# Shaping a nanobody against an archaeal DUF3227 protein

The surface at issue is a helical patch on an archaeal DUF3227 domain-containing protein, and the binder meant to cover it is a 123-residue nanobody. Every structure and binding outcome described here is a computational prediction, not a measurement.

Target sequence: MNSANFDDLVSQSVTEAMSEILGTNTWKAINFFFDTKTAARKPEAFATLLDKMFGLTSKVLQRKIGEILLGKVGSVQQSSNNLDFRQSLQLAKARFPMPSLSGQLKS

Starting nanobody: QVQLQESGGGLVQAGGSLRLSCTTSGFTFDDLFLSWFRQAPGEEREFVGAIVGFQGKADYADSVKGRFTISRDNAKNTFYLQMNSLKTEDTAVYYCAASLNILDIFTGGPDYWGQGTQVTVSS

Predicted starting complex, target first:
Amino acid sequence: MNSANFDDLVSQSVTEAMSEILGTNTWKAINFFFDTKTAARKPEAFATLLDKMFGLTSKVLQRKIGEILLGKVGSVQQSSNNLDFRQSLQLAKARFPMPSLSGQLKS
Amino acid sequence: QVQLQESGGGLVQAGGSLRLSCTTSGFTFDDLFLSWFRQAPGEEREFVGAIVGFQGKADYADSVKGRFTISRDNAKNTFYLQMNSLKTEDTAVYYCAASLNILDIFTGGPDYWGQGTQVTVSS
């Protein structure tokens, strides 16, 4: 059984980032070409897809996805703003499923 | 120097079929976002469908889903539009186009365009 909560969290983070940067209508037009539901399972392939689809814009998108994802797992510090998607996912996975108990969001 | 050339247009009766070809040169074919557009007289240019070269996935405008299919032949640097169950409202000049970025298809139009091929569907 996959970790449906984490995979879903990643998929949601992608959708939110794409909608915010590209606009909701643009994301609706192109989301068919992206498999956001498996982004967490194949993060290197997903990052390569972003590079091929968006060129230089991919870096902006990967950073935004990472920011949203890390925020969802309760990380209040993102000491490197240049994390790519794979690096952000790795950090987020380490904090899932204990985002509040790990001392990140005790308030 | 990037070139796109359509072929296969013509006159066809409603209910009939036509296959358009678009040959590309000057690109690595798998790096392209390949699309078909059409423009009827007095109308704005309309998206028909697109295929992502390295994925082989295609998507279509609602008006042509189920009737039109995009495919590719990498060995020939060619992609195709198979048009079935043609209707008189499919009459238009059909353009193939190529982009280096998927966003170009939907925000300002593809970077590279063919000359167009006329498709006329008679009743």

Numbering runs sequentially along each chain, not by an antibody scheme. Swaps are always in the binder's loops (CDR1 to CDR3), and each variant is compared with the parent sequence, the best design so far.

## K57->T

Might the K57->T variant be expected to bind more poorly?

Prediction: Yes, poorer binding is expected. The swap shortens a CDR2 side chain and removes its charge, but neither design docks reliably, so contacts cannot explain the loss.

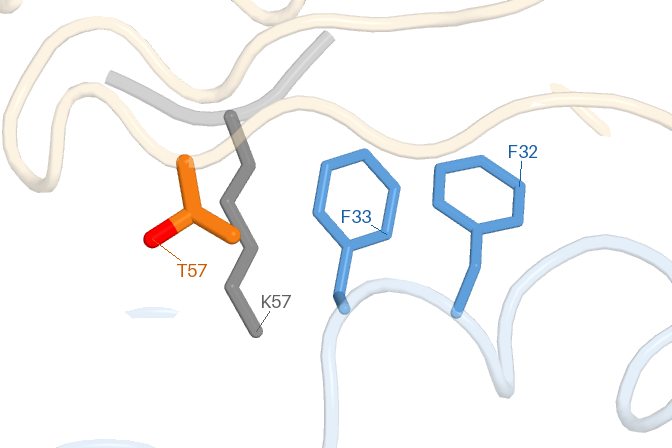
K57->T near target F32 and F33, with the old side chain gray, the new one orange and the target blue. Each close-up shows one of several predicted models, with close polar atoms joined by dashes; some don't hold up in repeat predictions, and the text doesn't count them.

## K57->P + D104->S

What's the verdict on K57->P + D104->S?

Prediction: Unfavourable, with weaker binding. CDR2 and CDR3 each lose a charge, and there is still no dependable pose to interpret.

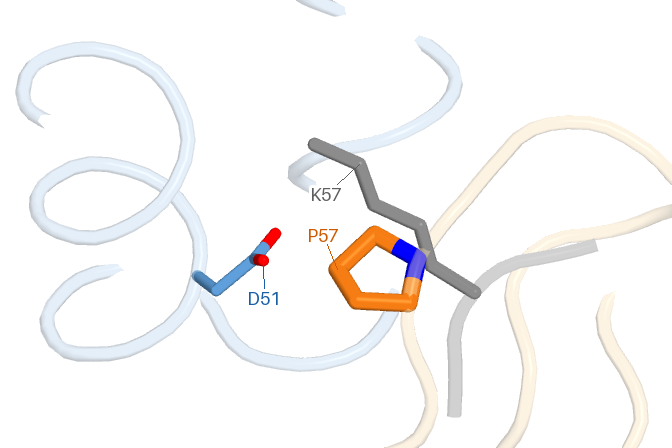
K57->P near target D51, with the old binder laid onto the new pose.

## F33->Y + F106->W

Does F33->Y + F106->W outperform the parent sequence?

Prediction: No, it underperforms. Larger aromatics in CDR1 and CDR3 leave the binder's placement uncertain.

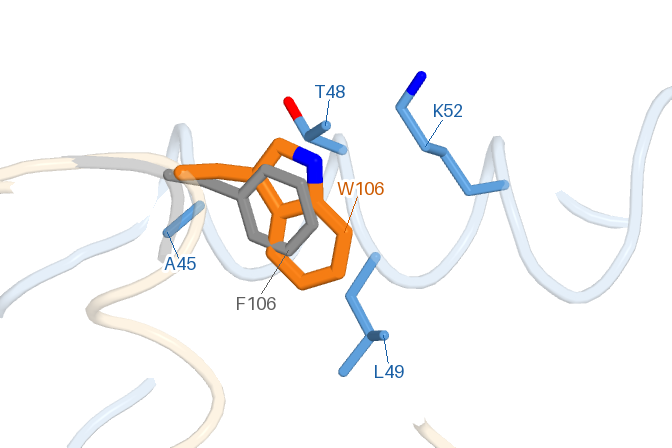
F106->W near target A45, T48, L49 and K52, with the old binder laid onto the new pose.

## F54->Y + N101->L

Compared with the parent sequence, does F54->Y + N101->L improve binding?

Prediction: No, binding declines. CDR2 gains a hydroxyl and CDR3 loses an amide, and the complex remains too uncertain to suggest a cause.

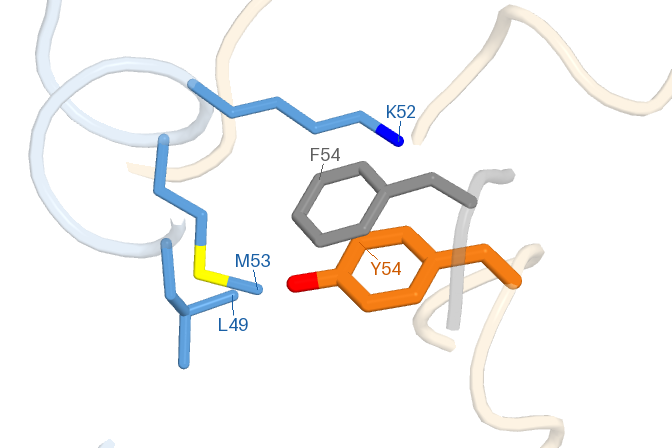
F54->Y near target L49, K52 and M53.

## F33->M + F106->Y

Might F33->M + F106->Y weaken binding?

Prediction: No; this variant should bind better, and it becomes the parent sequence. A credible pose emerges, with binder M33 in CDR1 against target M53 and binder Y106 in CDR3 across target A29, I30 and F33. Flexible methionine may fit where a ring does not, while tyrosine keeps an aromatic face for packing. Neither swap can be credited alone.

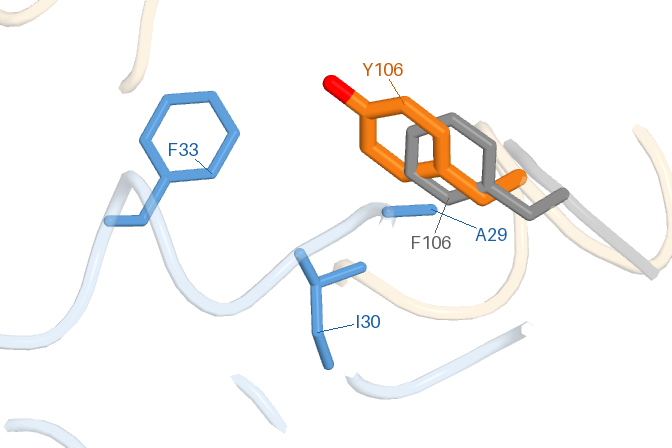
F106->Y beside target A29, I30 and F33.

## Q55->L

What's the verdict on Q55->L?

Prediction: Favourable: binding improves, and the swap is kept. In CDR2, glutamine hydrogen-bonds to the backbone of target F33 and rests on target L49. Leucine gives up that bond and lies against both residues, suggesting that nonpolar packing is worth more here.

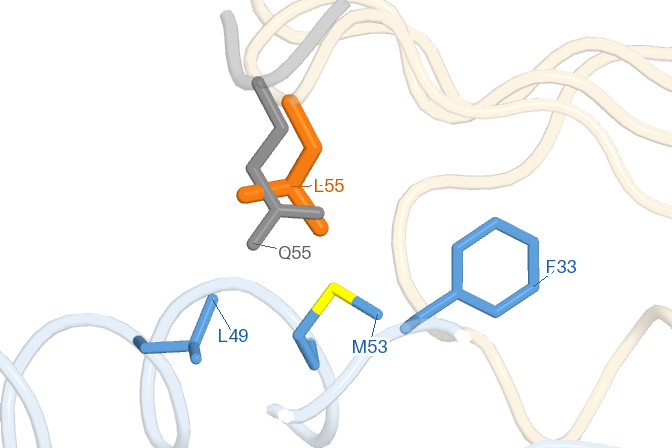
Q55->L beside target F33, L49 and M53.

## M33->F + N101->S

Does M33->F + N101->S outperform the parent sequence?

Prediction: No, it underperforms. In the parent, binder M33 meets target M53, while binder N101 touches target F54 and hydrogen-bonds to its backbone. The variant has no reliable pose. Serine may be too short for that bond, or the ring may fit poorly.

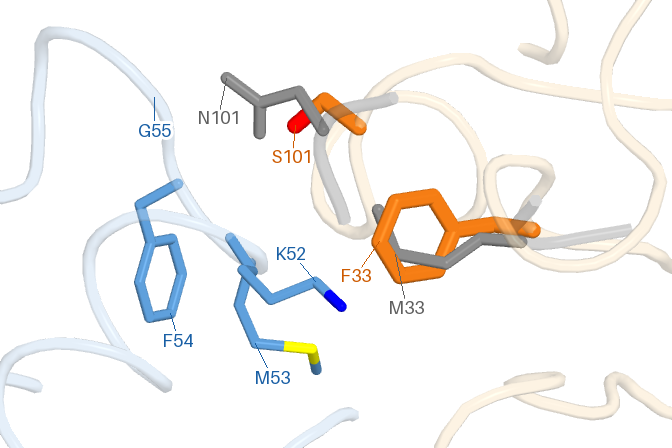
N101->S and M33->F near target K52, M53, F54 and G55.

## K57->R + Y106->F

Is binding improved over the parent sequence by K57->R + Y106->F?

Prediction: No, it declines sharply. Binder K57 lies on target F32 and F33, and binder Y106 covers the same helix. Both swaps are conservative, yet docking becomes uncertain, so lysine's slim shape or tyrosine's hydroxyl may matter.

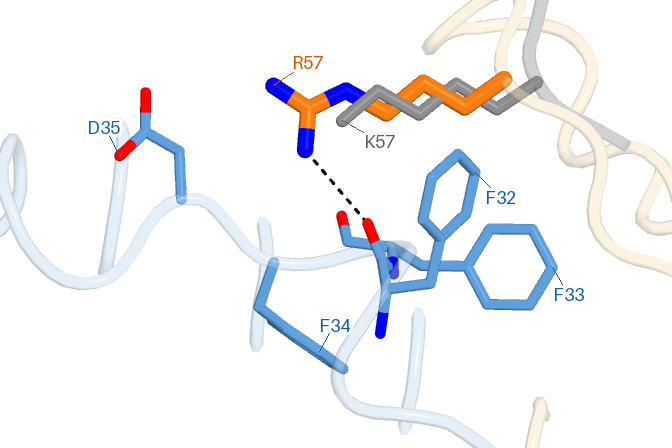
K57->R near target F32, F33, F34 and D35.

## G53->P + S99->A + L103->V

Might G53->P + S99->A + L103->V bind more poorly?

Prediction: No; it should bind far better, and all three swaps carry forward. In CDR3, valine keeps leucine's contacts with target L22 and F54 and adds target T26. Binder positions 53 (CDR2) and 99 (CDR3) make no lasting target contact before or after, and binder F54 loses touch with target M53. Compact valine may seat better, and proline may stiffen its loop, but their contributions cannot be separated from each other or from alanine's.

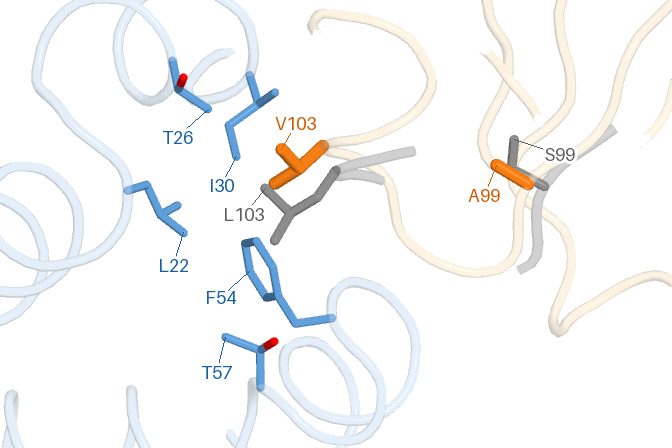
L103->V and S99->A with target L22, T26, I30, F54 and T57.

## K57->M + N101->L

What's the verdict on K57->M + N101->L?

Prediction: Unfavourable, with much weaker binding. In the parent, binder K57 and N101 hydrogen-bond to the backbones of target F32 and F54, respectively. The nonpolar replacements cannot supply those bonds, which may explain why the pose changes: binder M57 has no stable contact, and binder L101 makes a backbone hydrogen bond to target Q90.

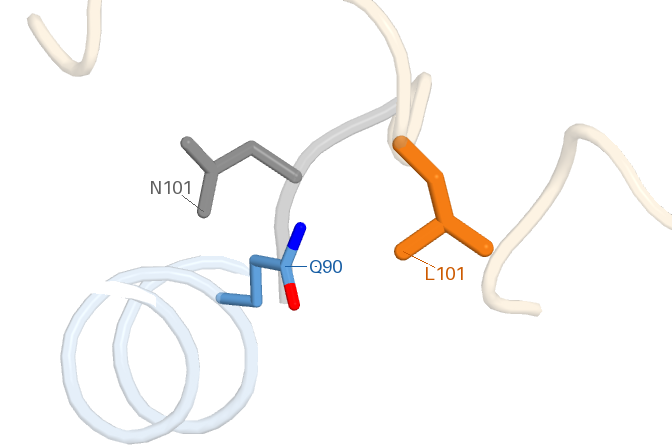
N101->L near target Q90, with the old binder laid onto the new pose.

## M33->I

Does M33->I outperform the parent sequence?

Prediction: No, they perform alike, and methionine stays. Both side chains rest on target M53, so this CDR1 position seems to accept either aliphatic shape.

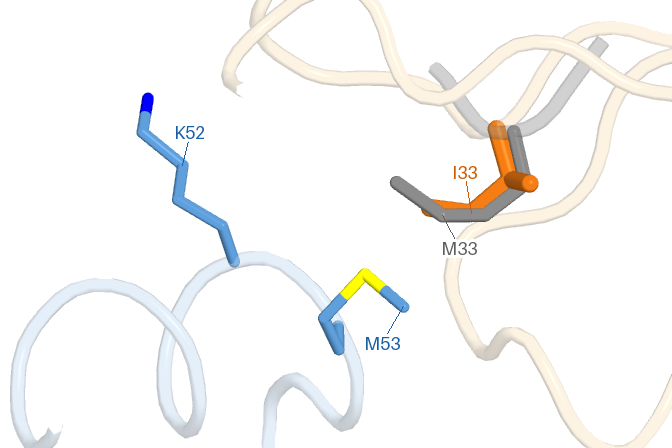
M33->I beside target K52 and M53.

## D31->W + M33->W

Compared with the parent sequence, does D31->W + M33->W improve binding?

Prediction: No, binding declines steeply. Binder D31 forms a salt bridge with target K52, next to where binder M33 meets target M53. The tryptophans remove the charge and probably crowd CDR1, and no trustworthy pose remains.

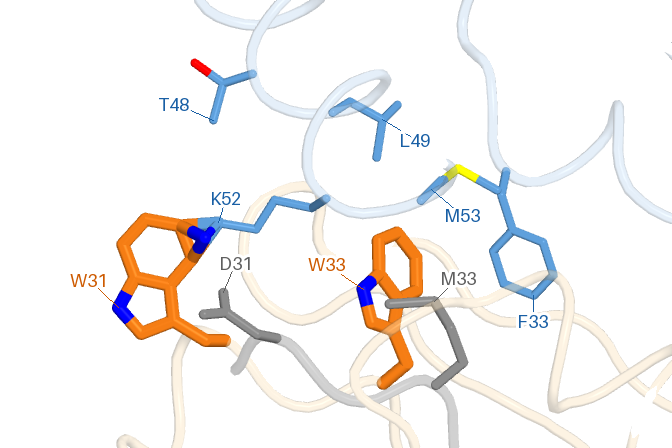
D31->W and M33->W near target F33, T48, L49, K52 and M53.

## N101->Y

Might N101->Y be expected to bind more poorly?

Prediction: Yes, much poorer binding is expected. Asparagine's hydrogen bond and packing at target F54 vanish, and tyrosine finds no consistent partner. The pose shifts, separating binder D31 from target K52, binder L55 from target L49 and binder D59 from target F32. This lone swap suggests that a small polar residue here helps align the whole interface.

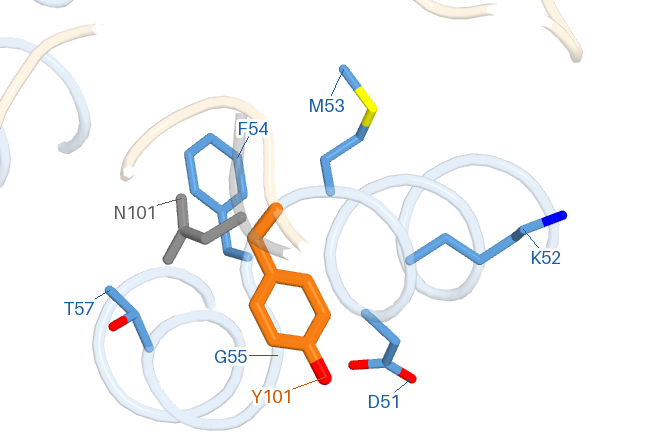
N101->Y near target K52, M53, F54 and G55.

## K57->Y + I102->L

What's the verdict on K57->Y + I102->L?

Prediction: Strongly unfavourable. In the parent, CDR3 residue I102 nestles among target I30, F33, M53 and F54, bonding backbone to backbone with target M53. The variant cannot be placed reliably. Leucine's different branching or the loss of lysine's bond to target F32 could be responsible.

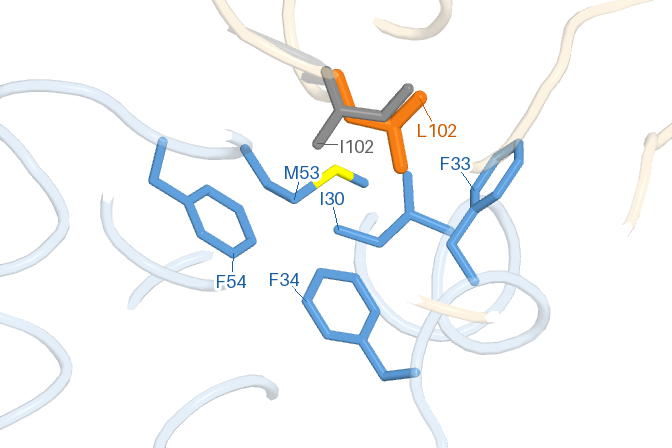
I102->L among target I30, F33, M53 and F54, with the variant laid onto the parent's pose.

## K57->W + I102->Y + Y106->F

Does K57->W + I102->Y + Y106->F outperform the parent sequence?

Prediction: No, it falls far short. Large rings replace the lysine on target F32 and the isoleucine between target I30 and M53, while binder position 106 loses its hydroxyl. Crowding may be why no convincing pose survives.

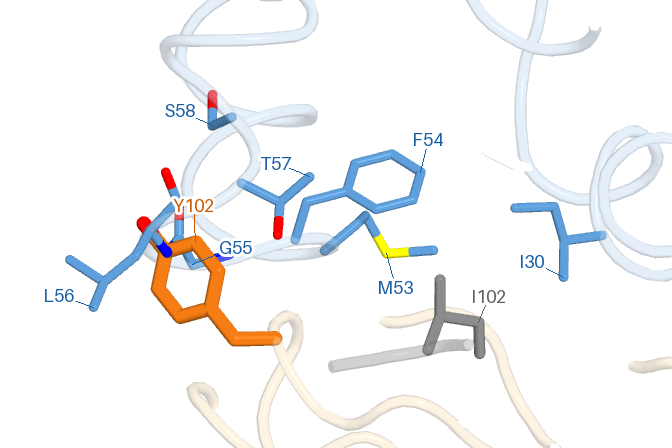
I102->Y near target I30, M53 and F54, with the variant laid onto the parent's pose.

## D30->S + M33->F + V103->L

Is binding improved over the parent sequence by D30->S + M33->F + V103->L?

Prediction: No, it declines greatly. In CDR1, D30 only grazes target K52 and serine has no lasting contact, while phenylalanine still meets target M53. Binder L103 keeps target L22 and F54 but loses target T26. Elsewhere, binder F54 regains target M53, but binder D31 loses its salt bridge and binder D59 leaves target F32. The bulkier residues may unseat their neighbours.

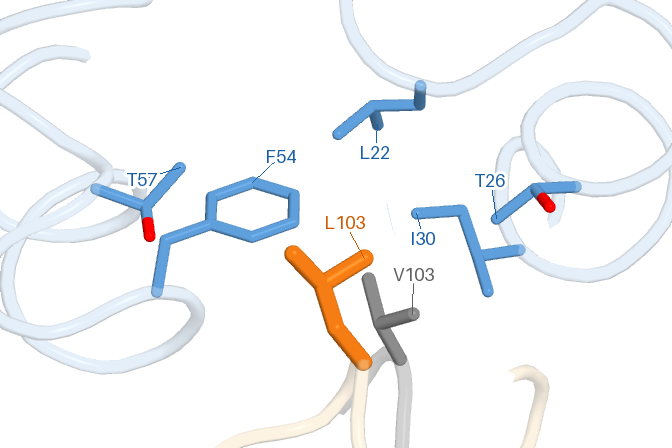
V103->L beside target L22, T26, I30, F54 and T57.

## L55->M + K57->I + Y106->F

Might L55->M + K57->I + Y106->F weaken binding?

Prediction: Yes, far weaker binding is expected. All three parent residues touch target F33, and the variant has no dependable pose. Isoleucine cannot reproduce lysine's hydrogen bond, though the other swaps may share the blame.

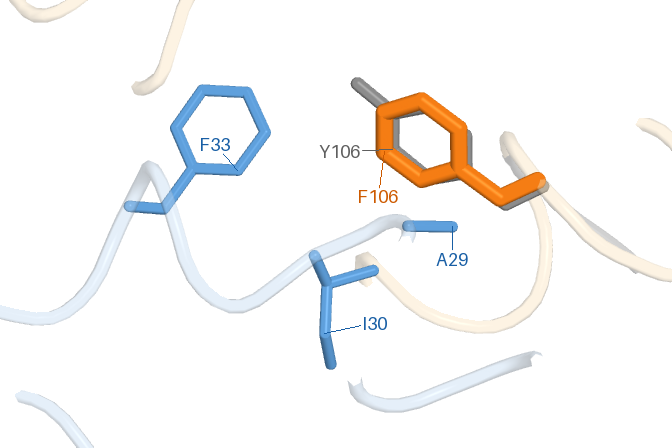
Y106->F beside target A29, I30 and F33.

## The resulting design

The best design carries F33->M + G53->P + Q55->L + S99->A + L103->V + F106->Y. It is predicted to bind far better than the start, with moderate confidence in the modelled interface.

Final nanobody: QVQLQESGGGLVQAGGSLRLSCTTSGFTFDDLMLSWFRQAPGEEREFVGAIVPFLGKADYADSVKGRFTISRDNAKNTFYLQMNSLKTEDTAVYYCAAALNIVDIYTGGPDYWGQGTQVTVSS

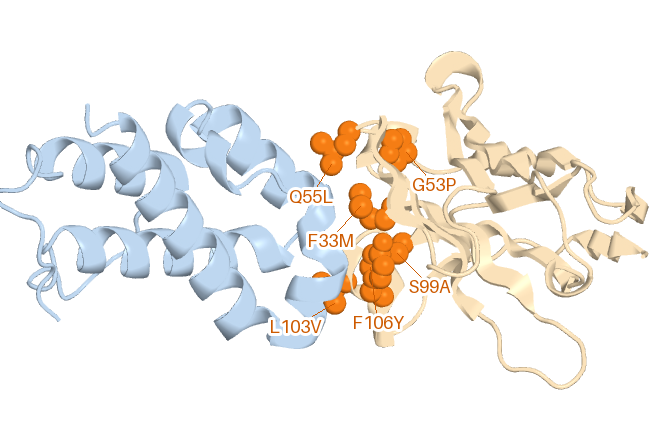
The final complex, with the target pale blue, the binder pale orange and side chains that differ from the start as orange spheres.

## What does this target want from a binder?

The predictions favour close nonpolar packing around target F33, M53 and F54. In CDR3, that means isoleucine at 102 and, on the evidence of combined swaps, valine at 103 and tyrosine at 106, with binder T107 on target T26. In CDR2, leucine is preferred to glutamine at 55, and binder V52, F54 and D59 extend the packing. CDR1 takes methionine or isoleucine at 33. Binder P53 and A99 accompany a large gain and may help indirectly.

The models also favour keeping the polar anchors: binder D31 for target K52, and binder K57 and N101 for the target backbone. The clearest thing to avoid is tyrosine at binder position 101. Every variant that replaces binder K57, N101 or I102, returns a ring to position 33 or strips the hydroxyl from Y106 also fares worse, though most of these changes come with other swaps.